# Redesigning a nanobody against a SPOR domain-containing protein

The target is a SPOR domain-containing protein from unclassified Caudoviricetes.

Target sequence: MSAKAKATMSRREELRIRERAVCMVYLDTEDVASRSAVERKFIRRQAKRHYKLDHARQHPFVVEFRTDAWDDQYWMMSTKSFRSERSADRAAEKLRKVGLSAVVIDNPLYVG

Starting nanobody, numbered sequentially along the chain: EVQLVESGGGLVQAGGSLRLSCVASGIDIEDDLLAWYRQPPGNERDWVATIVGDATIYADSVKGRFTVSRDNAKNTLYLQMNSLEPEDTATYYCWDFLEDIWGQGTLVTVSS

All structures and outcomes described here were predicted by computation, and none was measured.

## Trial 1: T50K+L98M

Binding-wise, the T50K+L98M variant was predicted to be impaired. In the starting design, the first baseline, T50 in CDR2 hydrogen-bonded to the backbone of target V98, and L98 in CDR3 rested against target R49 and T79. The variant could not be placed reliably, so neither change could be singled out.

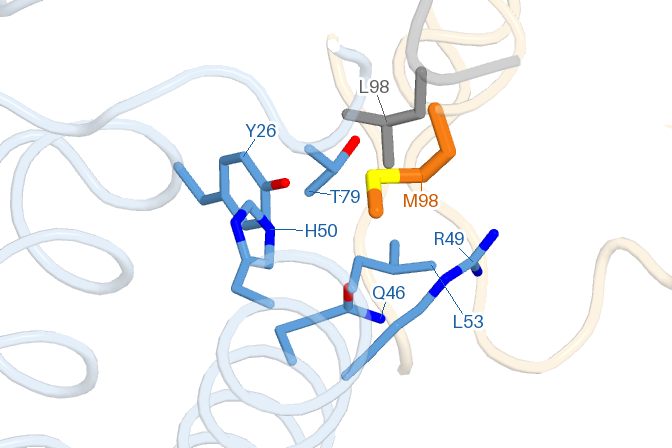
L98M near target R49 and T79, with the old side chain gray, the new one orange and target residues blue. In every panel, a dashed line is a polar contact in that particular model; the text counts only contacts that most of the models share.

## Trial 2: F97W+L98E

Carrying F97W+L98E, the binder was improved in predicted binding and became the baseline. In CDR3, the larger W97 kept phenylalanine's contacts with target S78 and L95 and also reached K80, F82 and A91. E98 traded leucine's packing for a salt bridge to target K52 and hydrogen bonds to T79 and K80, plausibly suiting this basic surface. The pose shifted as well, and the changes shared the credit.

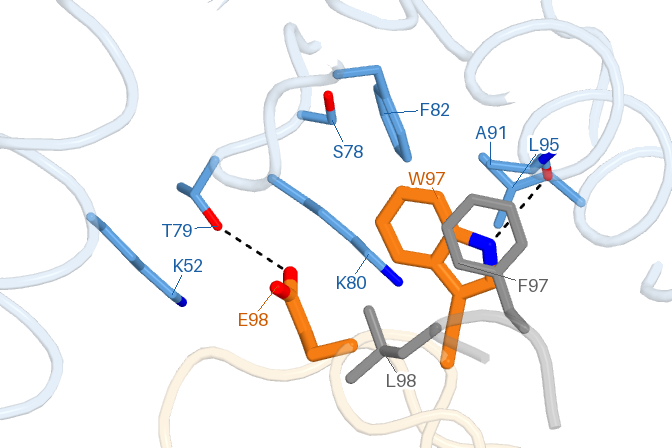
F97W+L98E with target K52, T79, K80, A91 and L95.

## Trial 3: A35D

The interaction made by the A35D variant lost much predicted strength against the baseline. A35 in CDR1 had only grazed target V98, and the aspartate variant had no dependable pose. A charge may be costly in so sheltered and nonpolar a place.

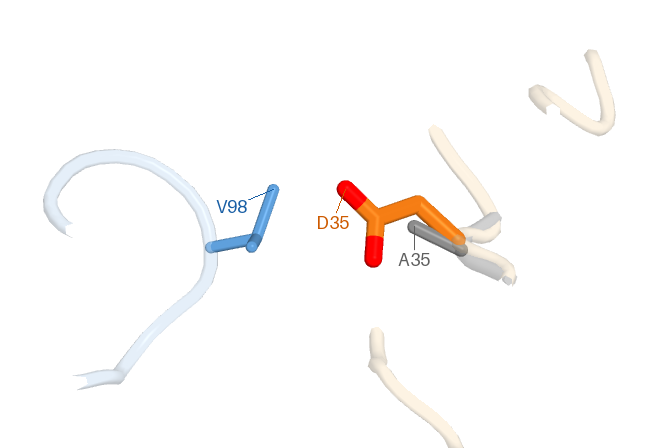
A35D laid onto the earlier pose, beside target V98.

## Trial 4: D32E

Binding-wise, the D32E variant was modelled as improved, and it became the baseline. D32 in CDR1 had paired with target K48, whereas the longer glutamate reached K52. The pose moved again, with binder D31 taking over K48 and binder W97 meeting target V63. The benefit may have come from this whole rearrangement.

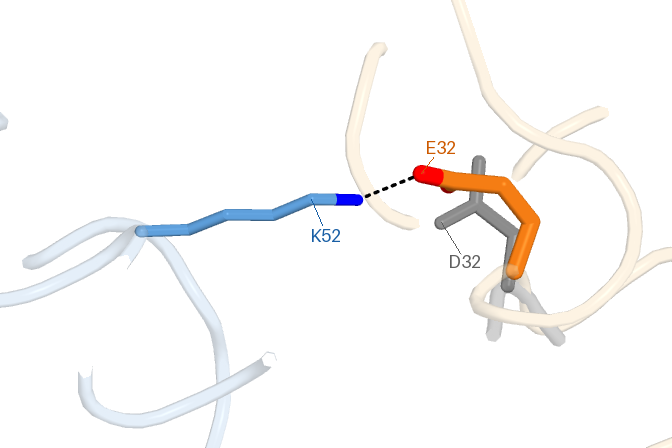
D32E and target K52, with the old binder laid onto the new pose.

## Trial 5: D54P+D100A

Carrying D54P+D100A, the binder was greatly impaired in predicted binding. D54 in CDR2 had formed salt bridges with target K41 and R45, and D100 in CDR3 with target K94. Proline merely leaned on target W70, and alanine made no lasting contact. Lost charge pairing was a likely cause.

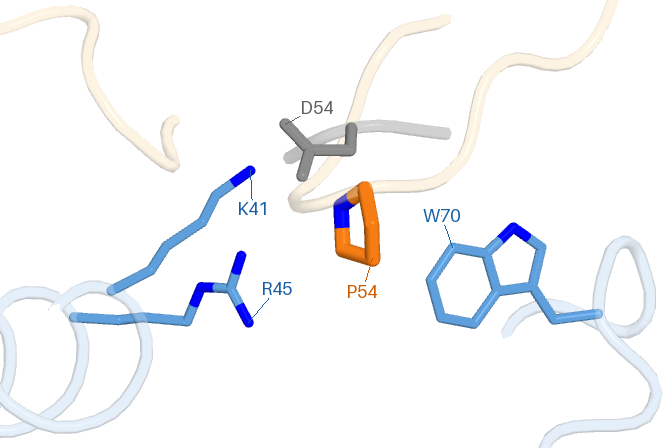
D54P with target K41, R45 and W70.

## Trial 6: A55G

The interaction made by the A55G variant was computed to be far weaker than the baseline's. A55 in CDR2 had brushed target T67, A69 and W70, while glycine brushed only W70. The distant salt bridge from binder E99 to target K80 also disappeared. These small differences did not readily explain so large a loss.

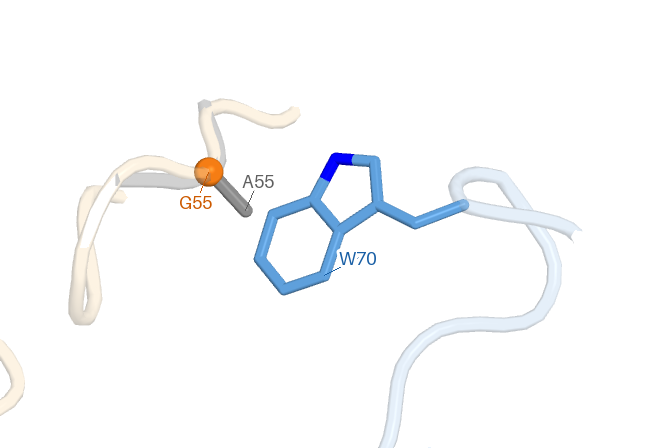
A55G and target W70, with the old binder laid onto the new pose.

## Trial 7: G53Y+A55G

Binding-wise, the G53Y+A55G variant was predicted to be greatly improved, and it became the baseline. G53 in CDR2 had scarcely met target R45. Tyrosine lay against target R45, W70 and M76 and hydrogen-bonded to R49, while binder V52 gained a backbone hydrogen bond to W70. G55 remained marginal. Since A55G alone had hurt, the gain probably came from the tyrosine, whose ring and hydroxyl suit a partly nonpolar, partly charged patch.

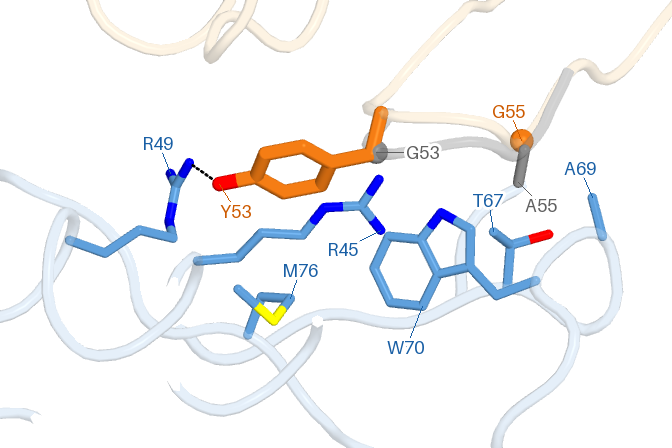
G53Y+A55G with target R45, R49, W70 and M76.

## Trial 8: I57L+W97F

Carrying I57L+W97F, the binder was about unchanged in predicted binding, and the baseline stayed. L57 in CDR2 kept target G99 and L100 but lost T67. F97 retained target A91 and L95 but gave up V63, F65, S78 and the hydrogen bond to A91. New contacts, including binder E98 against target S78, may have compensated.

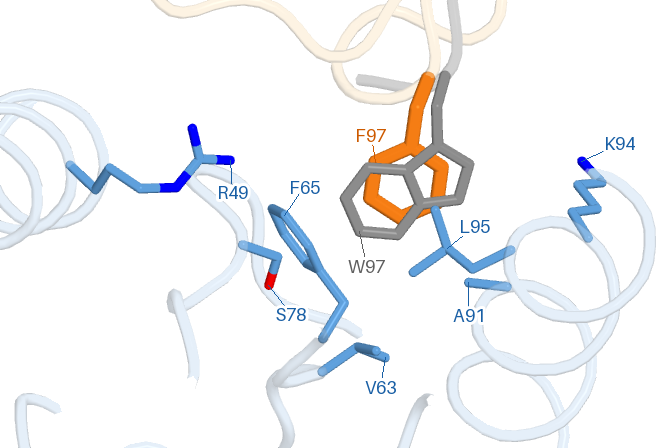
W97F with target V63, F65, S78, A91 and L95.

## Trial 9: Y53D

The interaction made by the Y53D variant lost predicted strength against the baseline. Aspartate formed salt bridges with target R45 and R49 but surrendered the ring's packing on W70 and M76. Binder V52 also lost its hydrogen bond to target W70. Matching charge apparently could not replace aromatic bulk here.

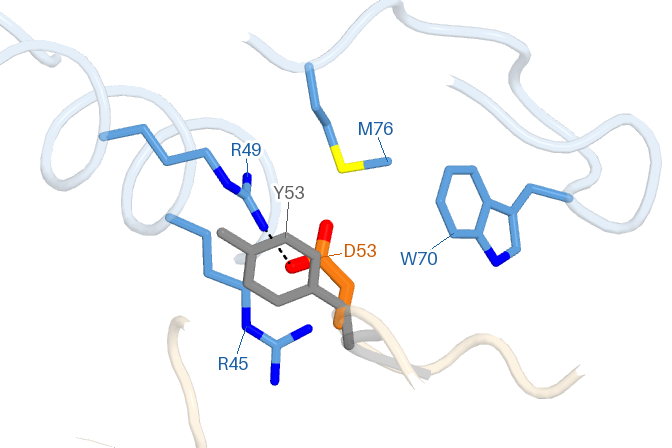
Y53D with target R45, R49, W70 and M76.

## Trial 10: D54N

Binding-wise, the D54N variant was modelled as severely impaired. Asparagine is close to aspartate in size but neutral, and it exchanged the salt bridges to target K41 and R45 for contact with W70. This suggested that the negative charge was valuable, despite the like charge of target D71 nearby.

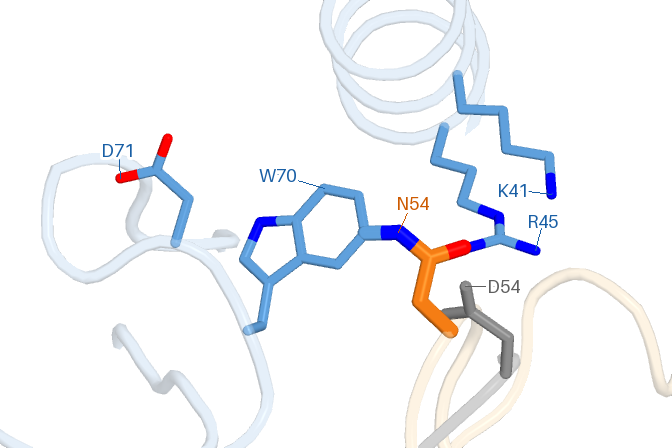
D54N with target K41, R45, W70 and D71.

## Trial 11: W97R

Carrying W97R, the binder was greatly impaired in predicted binding. Arginine still touched target L95 and hydrogen-bonded to the A91 backbone, but lost V63, F65 and S78. Phenylalanine had lost those too without an overall penalty, so the likelier problem was a positive charge in a nonpolar pocket ringed by basic residues.

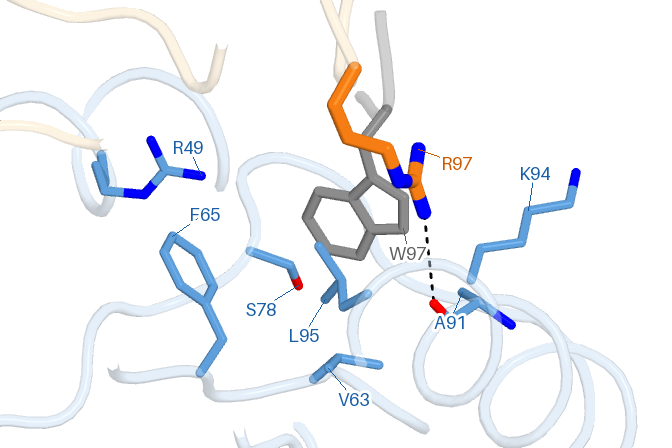
W97R with target V63, F65, A91 and L95.

## Trial 12: D31N+G55T

The interaction made by the D31N+G55T variant was computed to be weaker than the baseline's. D31 in CDR1 had paired with target K48 and K52, whereas asparagine only skimmed K48 and R49. T55 gained a hydrogen bond to target W70, but binder V52 lost its own. Either change could have been responsible.

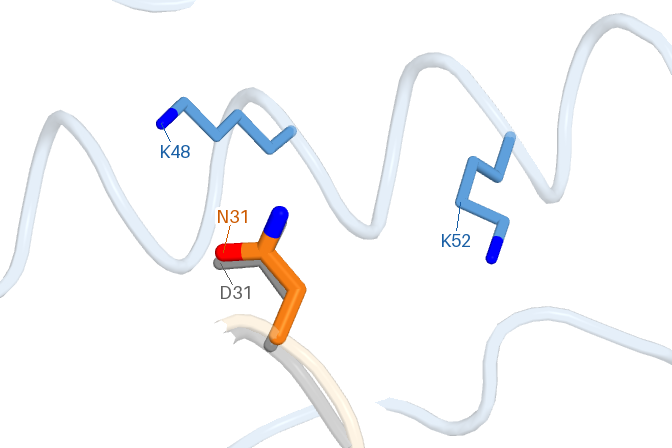
D31N with target K48 and K52.

## Trial 13: L33Y+E99Y

Binding-wise, the L33Y+E99Y variant was predicted to be far worse. L33 in CDR1 had nestled against target F65, L95 and L100, and tyrosine lost F65. In CDR3, Y99 hardly reached target K80, the glutamate's former salt-bridge partner. Poorer fit, lost charge or both may have mattered.

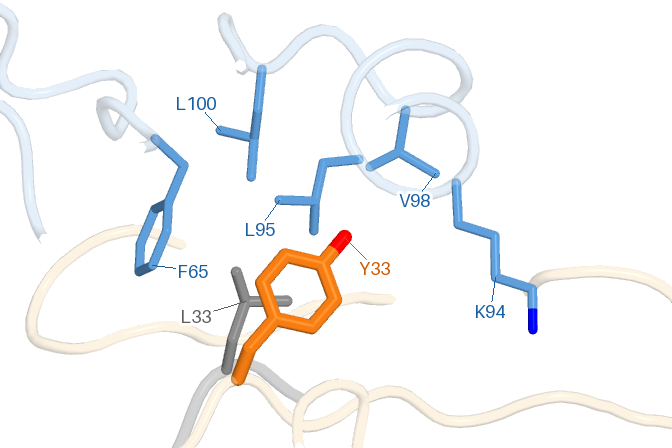
L33Y with target F65, L95 and L100.

## Trial 14: Y53D+W97F

Carrying Y53D+W97F, the binder was greatly impaired in predicted binding. D53 paired with target R45 but left W70 and M76, while F97 held only target A91 and L95. The drop exceeded that of Y53D alone, suggesting that the larger ring at 97 mattered more once the tyrosine was gone.

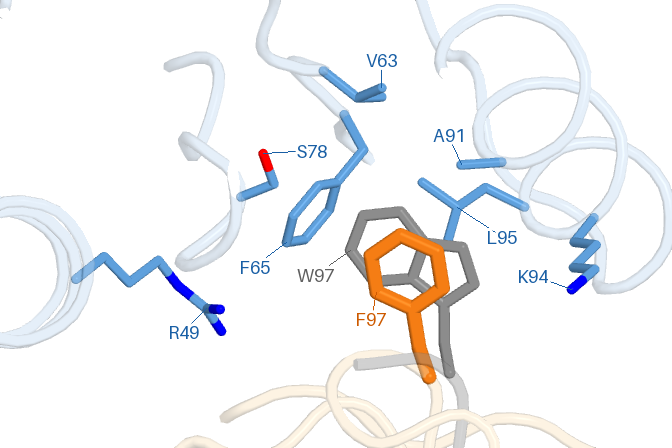
W97F with target V63, F65, S78, A91 and L95.

## Trial 15: L33A+Y53V

The interaction made by the L33A+Y53V variant lost much predicted strength against the baseline. A33 kept target F65 but no longer reached L95 or L100. V53 touched target K41, R45 and M76 but lost W70 and the hydrogen bond to R49. Both smaller side chains probably left surface uncovered, though their effects could not be separated.

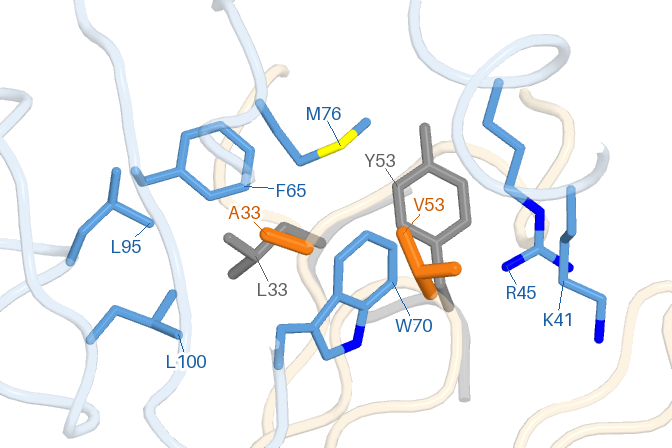
L33A+Y53V with target R45, F65, W70, M76, L95 and L100.

## Trial 16: D54W+W95D

Binding-wise, the D54W+W95D variant was modelled as severely impaired. W54 abandoned the salt bridges to target K41 and R45 and settled against F65, R66, T67 and M76. In CDR3, W95 had covered target K94 and V98, whereas D95 only paired with K94. Binder Y37 and T50 also lost their hold on target V98. The new contacts apparently did not repay these losses.

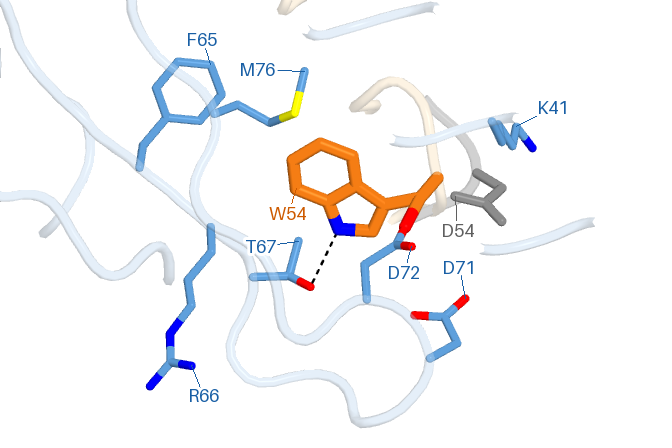
D54W with target K41, F65, R66, T67 and M76.

## Trial 17: D31E+I57L

Carrying D31E+I57L, the binder was about unchanged in predicted binding, and the baseline stayed. E31 kept the salt bridge to target K48 and the backbone hydrogen bond to R49, though not K52. L57 again lost only target T67. Preserving each position's chemistry seemed sufficient.

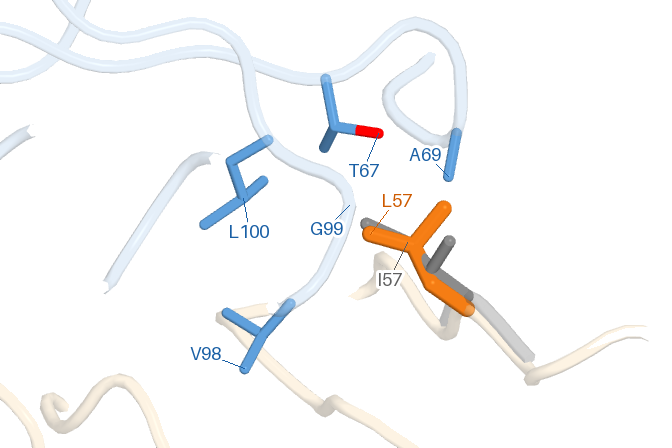
I57L with target T67, G99 and L100.

## The best design

The best design came from trial 7 and carried D32E+G53Y+A55G+F97W+L98E. It was predicted to bind far better than the starting nanobody, with a confidently modelled interface.

Final sequence: EVQLVESGGGLVQAGGSLRLSCVASGIDIEDELLAWYRQPPGNERDWVATIVYDGTIYADSVKGRFTVSRDNAKNTLYLQMNSLEPEDTATYYCWDWEEDIWGQGTLVTVSS

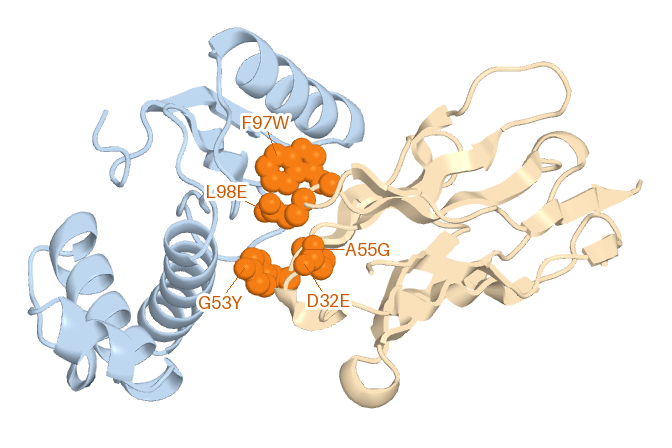
The final complex, with the target pale blue, the binder pale orange and side chains that differ from the start as orange spheres.

## What this target wants from a binder

The predictions favored nonpolar packing bordered by acidic side chains. Binder Y53 covered target R45, W70 and M76, and binder position 97 suited an aromatic ring against target A91 and L95, with tryptophan reaching furthest. Binder L33 and I57 supplied aliphatic packing around target L100, and leucine appeared acceptable at 57. Binder Y37, W47, T50 and W95 surrounded target V98.

Among the acids, the clearest case was binder D54, facing target K41 and R45. Binder D31, E98, E99 and D100 paired with target K48/K52, R49, K80 and K94, respectively, although they were changed only alongside other positions. Glutamate was favored at binder 32, even though its own salt bridge did not persist in the final model.

The predictions argued against neutralizing binder 54, putting aspartate at 35 or arginine at 97, and shrinking Y53. They also disfavored A55G without the tyrosine. An added salt bridge was no guarantee of better predicted binding when it came at the expense of aromatic packing.